# Swapping side chains on a ferredoxin minibinder

The target was a bacterial ferredoxin.

Target sequence: MRITVDERNCCGHARCWVMAKEFYKLDSNGYNALRGQTVEVPRDMEKAARLGAKACPDRVITIIEE

Starting binder: GVTARTARRLLRRARNSPDVRRSWIQAQSTIVDAIWAGELTLDDILAVRVEWTDVMLALGDSREFIERSIRTFAEVLFPDVSTDEFVRRFLQ

Folding the sequences together gives this model.
């Protein structure tokens, strides 16, 4: 599993982190630290990654199943 | 434990903070953790709907965004409850 986080449309409410702190982190400004990146999700973090993606009001996190 | 009264106090503190966004993020974290722990119920969240909405309005969020935000919140945290009904009760 990989995820892609949209660079531009993060609202700064940190909903992904709030719901899934074990996987998502925030930068110093309170935005998703993975903005603009595609990252590999460790197998034991897949549930957390999906939960944070579901929680985003603007749907800025895309799950890539492989 | 975290109660509806505690949640209301955290939200009011965030609304009046010199850094509303950071305080809001921390208040959400505490409230969501309390929901996961079984300390706050759906009715407790409805009890603080005005304070919750006031923080988001202070951050400049549109009412349309607030609705989307509450919808995704309910889908994640209360998956066995009608999302449409929860959103209706929250926004009334």
């Amino acid at each position: 599993m990989r995820i892609t986080v949209d660079e531009r449309n993060c609202c700064g409410h940190a909903r992904c982190w709030v719901m899934a702190k074990e996987f998502y982190k925030l930068d110093s400004n309170g935005y998703n630290a993975l903005r603009g990146q595609t990252v590999e999700v460790p197998r034991d973090m897949e549930k957390a990654a999906r939960l944070g993606a579901k929680a985003c009001p603007d749907r800025v996190i895309t799950i890539i199943e492989e | 434990g975290v109660t509806a009264r505690t949640a209301r106090r955290l939200l009011r503190r965030a609304r009046n903070s010199p850094d509303v966004r950071r305080s809001w993020i921390q208040a959400q974290s505490t409230i969501v953790d309390a929901i996961w722990a079984g300390e706050l119920t759906l009715d407790d969240i409805l009890a603080v709907r005005v304070e919750w909405t006031d923080v988001m309005l202070a951050l400049g969020d549109s009412r349309e965004f607030i609705e989307r935000s509450i919808r995704t919140f309910a889908e994640v945290l209360f998956p066995d409850v009608s999302t449409d009904e929860f959103v209706r009760r929250f926004l009334q």

All structures and binding outcomes here are computer predictions rather than measurements.

## Trial 1: S29D, W36R, S69F

The starting binder served as the first template. Its S29 touched target W17 and K21, W36 lay against target L51, and S69 hydrogen-bonded to target R15 beside P57. With these swaps, predicted affinity decreased. No reliable binding mode emerged, leaving the cause unclear.

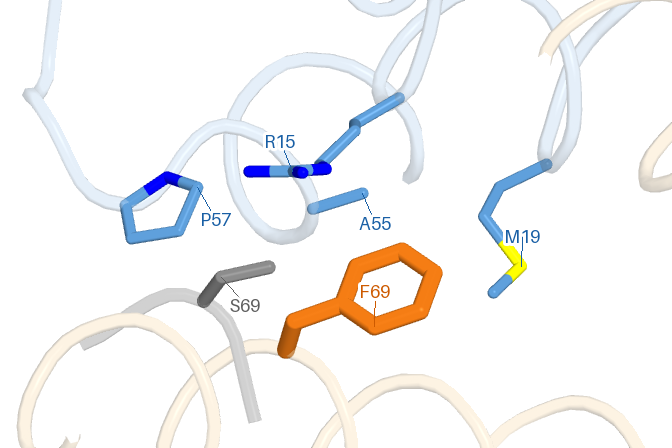
S69F near target R15, M19, A55 and P57, with the old side chain gray, the new one orange and target residues blue. The close-ups each come from a single predicted structure, whose polar contacts are dashed; the discussion ignores those that don't recur across predictions.

## Trial 2: D33L, R68M

Both original residues made salt bridges, D33 in helix 2 with target K21 and R68 in helix 4 with target D58. Predicted affinity fell. L33 found no lasting partner and M68 rested on target P57, so hydrophobic side chains were probably poor substitutes for the charge pairs.

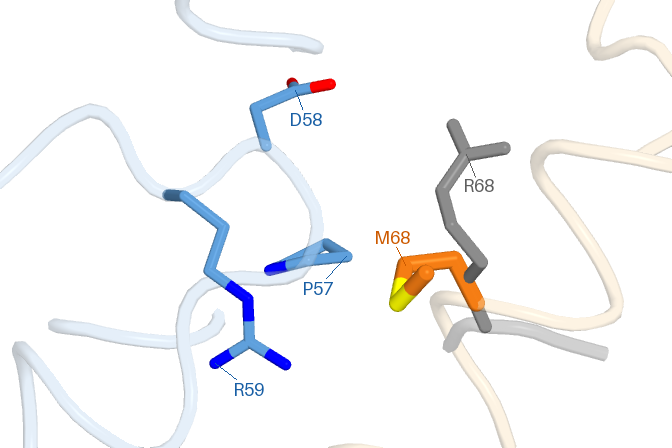
R68M beside target P57, D58 and R59.

## Trial 3: R22K, V32A, F65H

Binder R22 hydrogen-bonded to the backbone of target S28, V32 met target V18 and M19, and F65 covered target C11, H13, P57 and D58. Predicted affinity was essentially unchanged, and the template stayed. K22 and A32 only grazed the target, but H65 hydrogen-bonded to D58 and binder I25 reached target L26 and G30, perhaps compensating.

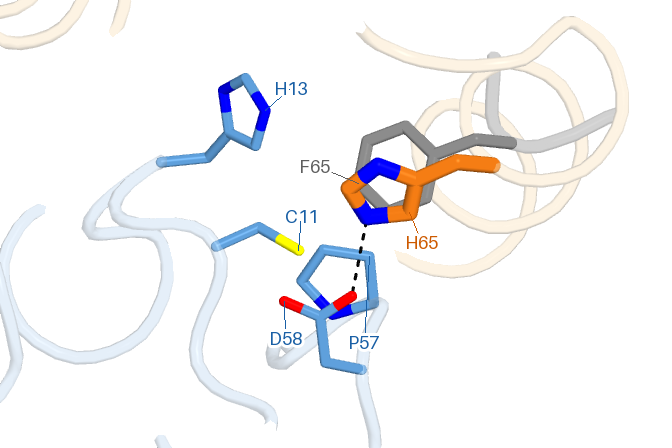
F65H among target C11, H13, P57 and D58.

## Trial 4: L59M, E75I, L77H

Binder L59 brushed target H13, E75 brushed target K54 and R59, and L77 packed against target M19. A large decrease in predicted affinity followed. The model could not place this binder with confidence. A polar histidine may have suited M19 poorly, though removing an acid near basic residues could also have mattered.

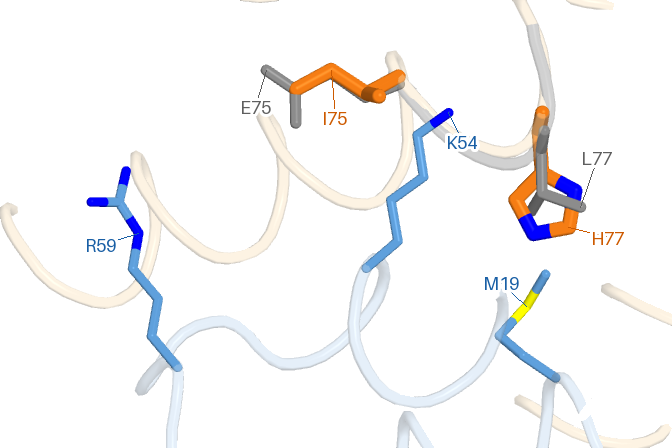
L77H and E75I with target M19, K54 and R59.

## Trial 5: L59Y, F65A, T72Y

In the template, L59 skimmed target H13, F65 sat between target H13 and P57, and T72 lay on target A55, hydrogen-bonding to its backbone. The combination lowered predicted affinity. Y59 bonded to the backbone of target C11 and G12, and Y72 leaned on target K54 and A55, but A65 lost touch. Polar contacts from binder R21, R22 and R68 also disappeared, possibly outweighing the additions.

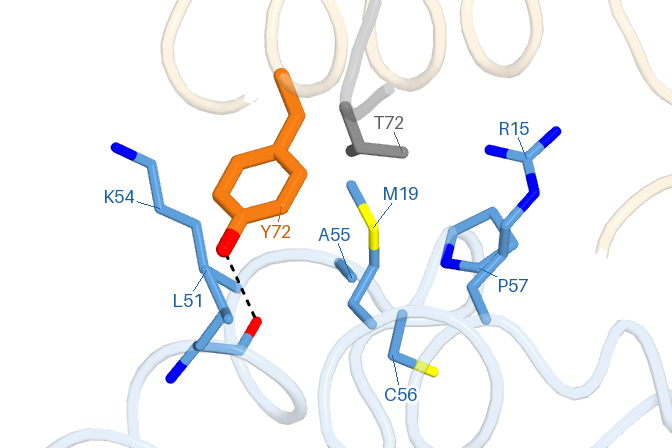
T72Y with nearby target residues, including K54, A55 and P57.

## Trial 6: Q28S, L77F

Binder Q28 hydrogen-bonded to target R15 and the H13 backbone while touching V18, and L77 rested on target M19. Predicted affinity decreased, and the binding geometry became uncertain. Serine was probably too short to bridge glutamine's partners, although the bulkier F77 could equally have been responsible.

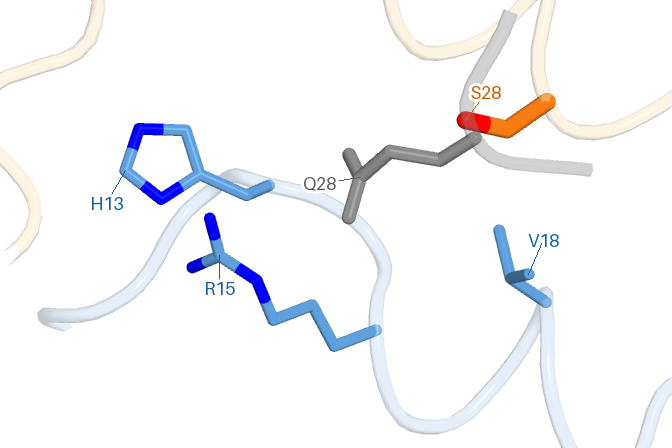
Q28S facing target H13, R15 and V18.

## Trial 7: R21K, V32L, T72S

Binder R21 hydrogen-bonded to the backbone of target G12, V32 contacted target V18 and M19, and T72 sat on target A55. Predicted affinity dropped sharply, leaving no dependable complex to inspect. Each swap preserved chemical class, which suggests that exact shape mattered at one or more of these sites.

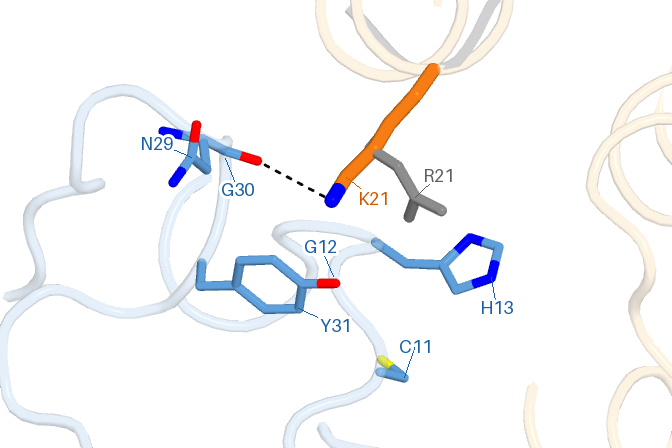
R21K near target G12, N29 and Y31.

## Trial 8: S69D, F73M

These swaps lay a turn apart on helix 4, where S69 hydrogen-bonded to target R15 and F73 packed against target R15 and M19. Predicted affinity increased greatly, and this design became the template.

D69 formed a salt bridge with R15 and still touched target P57, while M73 lay against R15. Pairing the arginine with a carboxylate was a plausible source of the gain, but the flexible methionine may have contributed too. The increase came despite binder R68 losing its bridge to target D58 and approaching the like-charged target R59.

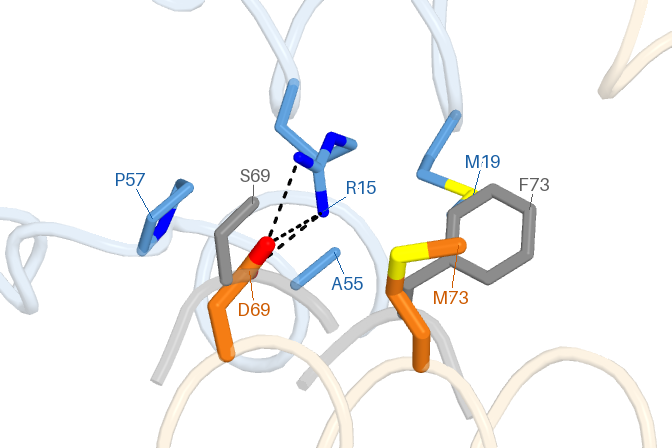
S69D and F73M with target R15, M19, A55 and P57.

## Trial 9: R21Y, W36T, T72Y

Binder R21 now bonded to the backbone of target G12 and N29 and lay against Y31. W36 touched target M19 and L51, and T72 touched target K54. The swaps brought a steep decrease in predicted affinity. Y21 kept G12 but gave up N29 and Y31, T36 fell out of contact, and Y72 spread over target A55, C56, P57 and R59. Binder W24 and Q28 lost hydrogen bonds to target H13, hinting that helix 2 sat less well.

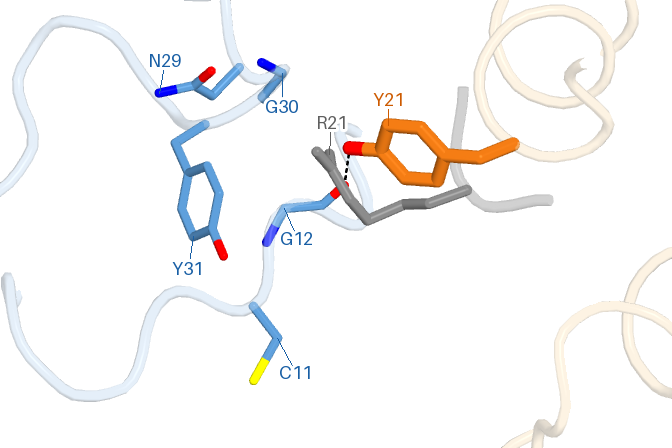
R21Y beside target G12, N29, G30 and Y31.

## Trial 10: V20R, F65R, D69H

Binder V20 had no stable target contact, F65 lay on target H13, P57 and D58, and D69 paired with target R15. Predicted affinity was much lower. R20 remained unengaged, R65 formed a salt bridge with D58, and H69 hydrogen-bonded to R15. Adding positive charge while removing the acid near R15 may have been costly, but the histidine could not be singled out.

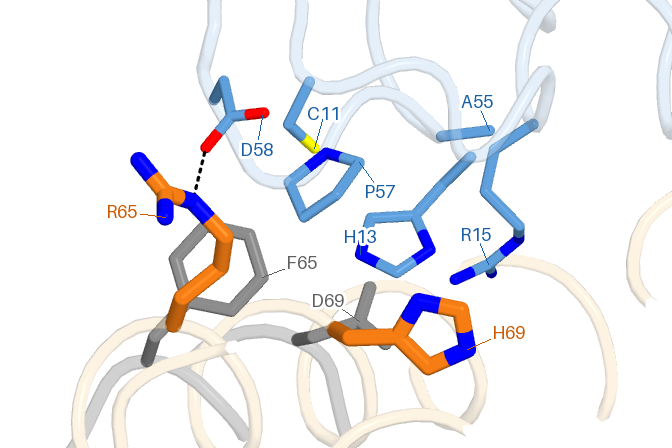
D69H and F65R near target H13, R15, P57 and D58.

## Trial 11: D61G, F65E, E67V

D61, in a binder loop, hydrogen-bonded to target H13. F65 covered target H13, P57 and D58, while E67 had no regular partner. Predicted affinity decreased substantially. G61 and V67 made no lasting contact, E65 only brushed target C11 and H13, and binder W24 lost its bond to H13. Leaving that histidine poorly held, with a new acid near D58, probably hurt.

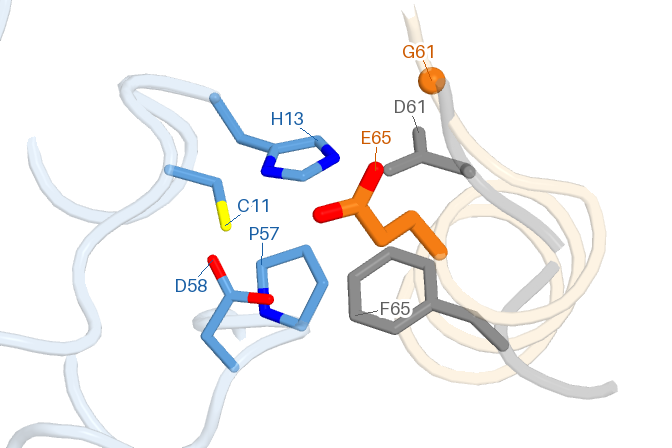
F65E and D61G with target C11, H13, P57 and D58.

## Trial 12: L57R, D61Y, F65Q

Binder L57, in helix 3, made no consistent target contact, D61 bonded to target H13, and F65 packed against target H13, P57 and D58. This time predicted affinity increased, and the design became the template.

Y61 hydrogen-bonded to the backbone of target C11, G12 and H13 and laid its ring against C11 and H13. Q65 made only glancing contact, and R57 stayed unengaged. Binder R68 regained target D58, and D69 added a bond to H13. Tyrosine, offering both a flat surface and a polar tip to this target loop, was the likeliest contributor, though it was not tested alone.

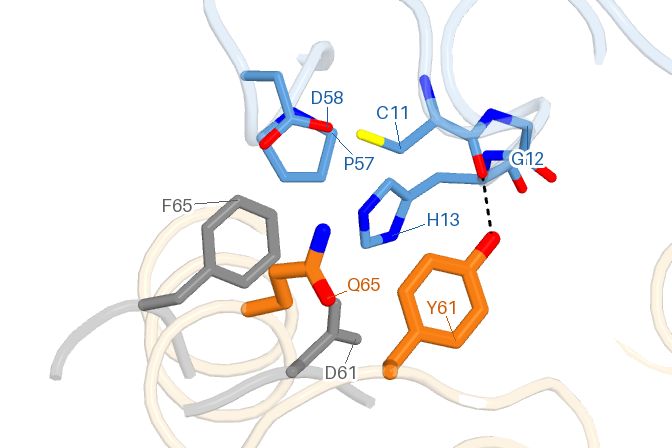
D61Y and F65Q beside target C11, G12, H13, P57 and D58.

## Trial 13: D33A, Y61F

Binder D33 paired with target K21, and Y61 both packed and hydrogen-bonded along target C11 to H13. The pair of swaps decreased predicted affinity. F61 kept the packing but lost the backbone bonds, as expected without a hydroxyl, and A33 lost the salt bridge. Either loss could have explained the decline.

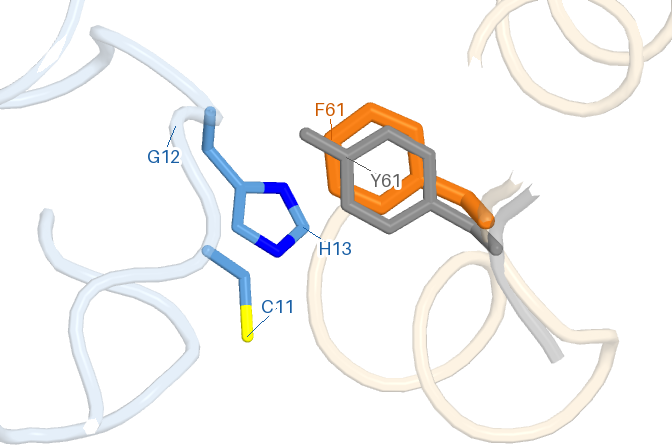
Y61F against target C11, G12 and H13.

## Trial 14: R68N, V76L, L77A

On helix 4, R68 paired with target D58, V76 nestled against target M19, K54 and A55, and L77 touched M19. Predicted affinity fell a long way. N68 merely grazed target P57, and L76, A77 and binder V32 all lacked contact with M19. Uncovering that methionine while breaking the salt bridge was the likely cost.

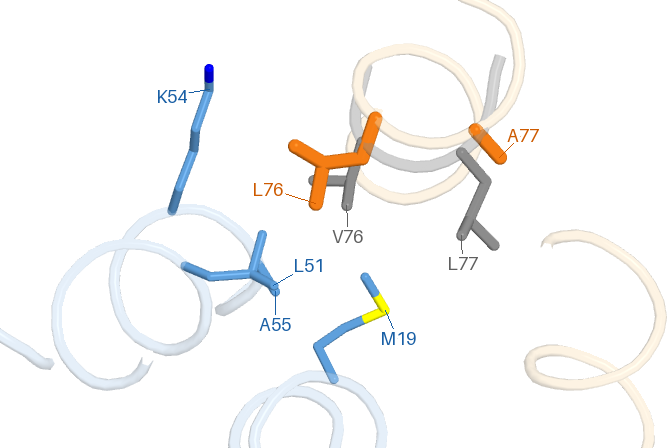
V76L and L77A near target M19, L51, K54 and A55.

## Trial 15: W36F, D69H

Binder W36 rested on target M19, while D69 hydrogen-bonded to target H13 and formed its salt bridge with R15. Predicted affinity held about level, and the template was kept. F36 still met M19, and H69 packed and hydrogen-bonded with both H13 and R15. A negative charge at binder position 69 therefore seemed dispensable in this setting, given a side chain that engaged both partners closely.

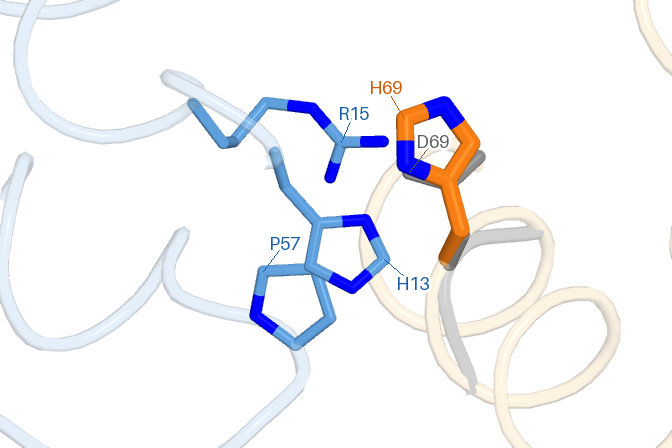
D69H with target H13, R15 and P57.

## Trial 16: R21S, R68M, L77F

Binder R21 held target G12 and Y31, R68 paired with target D58, and L77 contacted target M19. The result was a large decrease in predicted affinity, with no trustworthy binding arrangement. Serine lacked arginine's reach and methionine its charge, so weakening separate anchors together may have been too much.

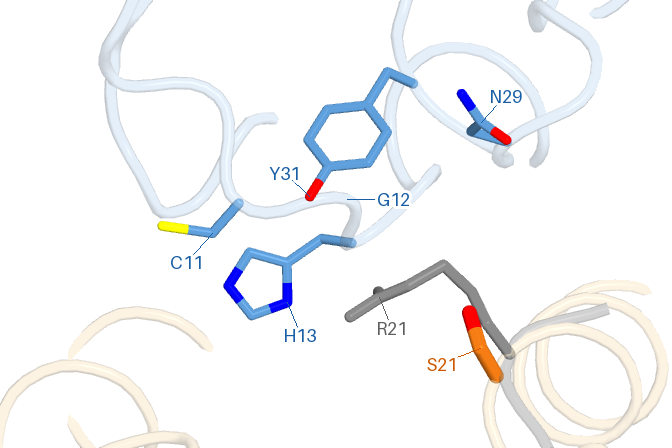
R21S near target G12, N29 and Y31.

## Trial 17: D33Y, D69N, L77F

The template's D33 and D69 formed salt bridges with target K21 and R15, respectively, and L77 lay on target M19. Predicted affinity decreased markedly. Y33 found no stable partner, though N69 hydrogen-bonded to target H13 and R15, and F77 still reached M19. Since histidine had been tolerated at position 69, lost charge there seemed an incomplete explanation. The broken K21 pair or the larger F77 probably contributed.

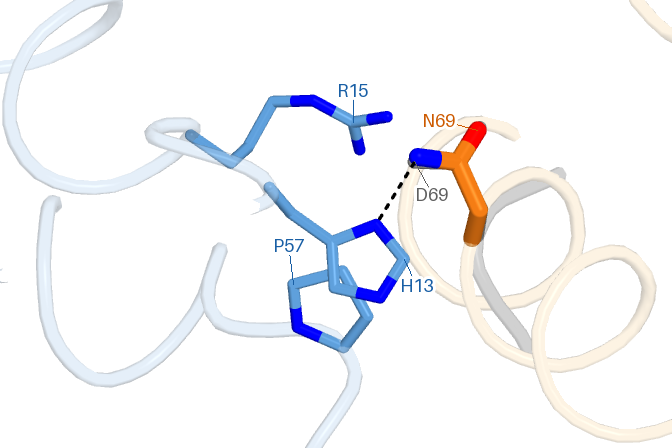
D69N beside target H13, R15 and P57.

## Trial 18: I25F, E75A, V76I

Binder I25 fitted among target A14, W17, L26 and G30. E75 skimmed target K54 and R59, and V76 packed against target M19, K54 and A55. Predicted affinity went down steeply. F25 additionally reached target G12, A75 lost contact, and I76 exchanged M19 for L51. Binder R21, W24 and Q28 each lost a contact with target G12 or H13, suggesting that the added bulk disturbed helix 2.

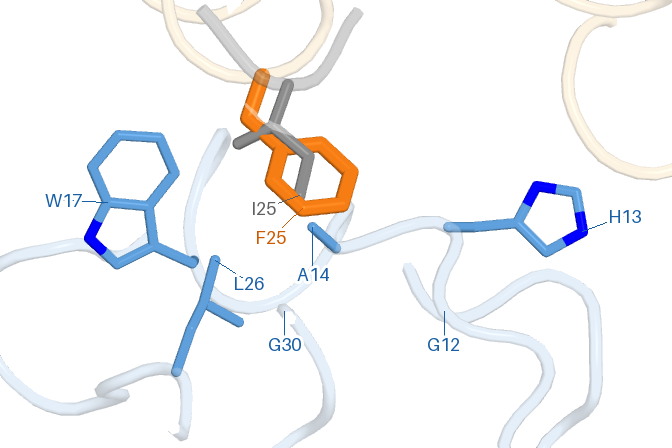
I25F among target G12, A14, W17, L26 and G30.

## The resulting design

The best design came from trial 12 and carried L57R, D61Y, F65Q, S69D and F73M. Its predicted affinity was far above that of the starting binder, and its interface was modelled with confidence.

Final binder: GVTARTARRLLRRARNSPDVRRSWIQAQSTIVDAIWAGELTLDDILAVRVEWTDVMRALGYSREQIERDIRTMAEVLFPDVSTDEFVRRFLQ

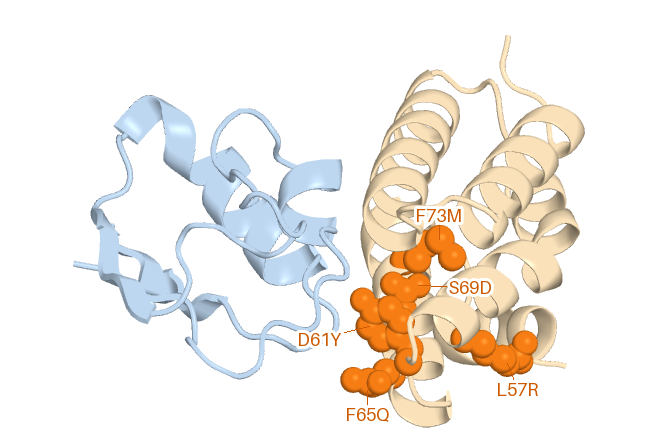
The whole final complex, with the target pale blue, the binder pale orange and side chains that differ from the start as orange spheres.

## What this ferredoxin wants from a binder

Swaps always came in groups, so preferences at single positions remain inferences. Around target C11 to R15, the predictions favored side chains that both pack and hydrogen-bond: arginine at binder position 21, glutamine at 28 and tyrosine at 61. Position 69 suited a polar partner for target H13 and R15, with aspartate carried forward alongside M73 and histidine tolerated in one setting.

The predictions also favored closely fitted hydrophobic contacts, with binder I25 against target A14 and W17, and V32, an aromatic residue at 36, V76 and L77 around target M19. Threonine was preferred at binder position 72, beside target A55. Designs fared best with binder D33 available for target K21 and binder R68 for target D58, although the latter bridge came and went.

Binder positions 22 and 65 allowed some latitude, and alanine was tolerated at 32. The changes to avoid, judging by these predictions, were replacing binder R21, D33, R68 or L77, stripping the hydroxyl from Y61, and enlarging the side chains at 25, 72 or 76.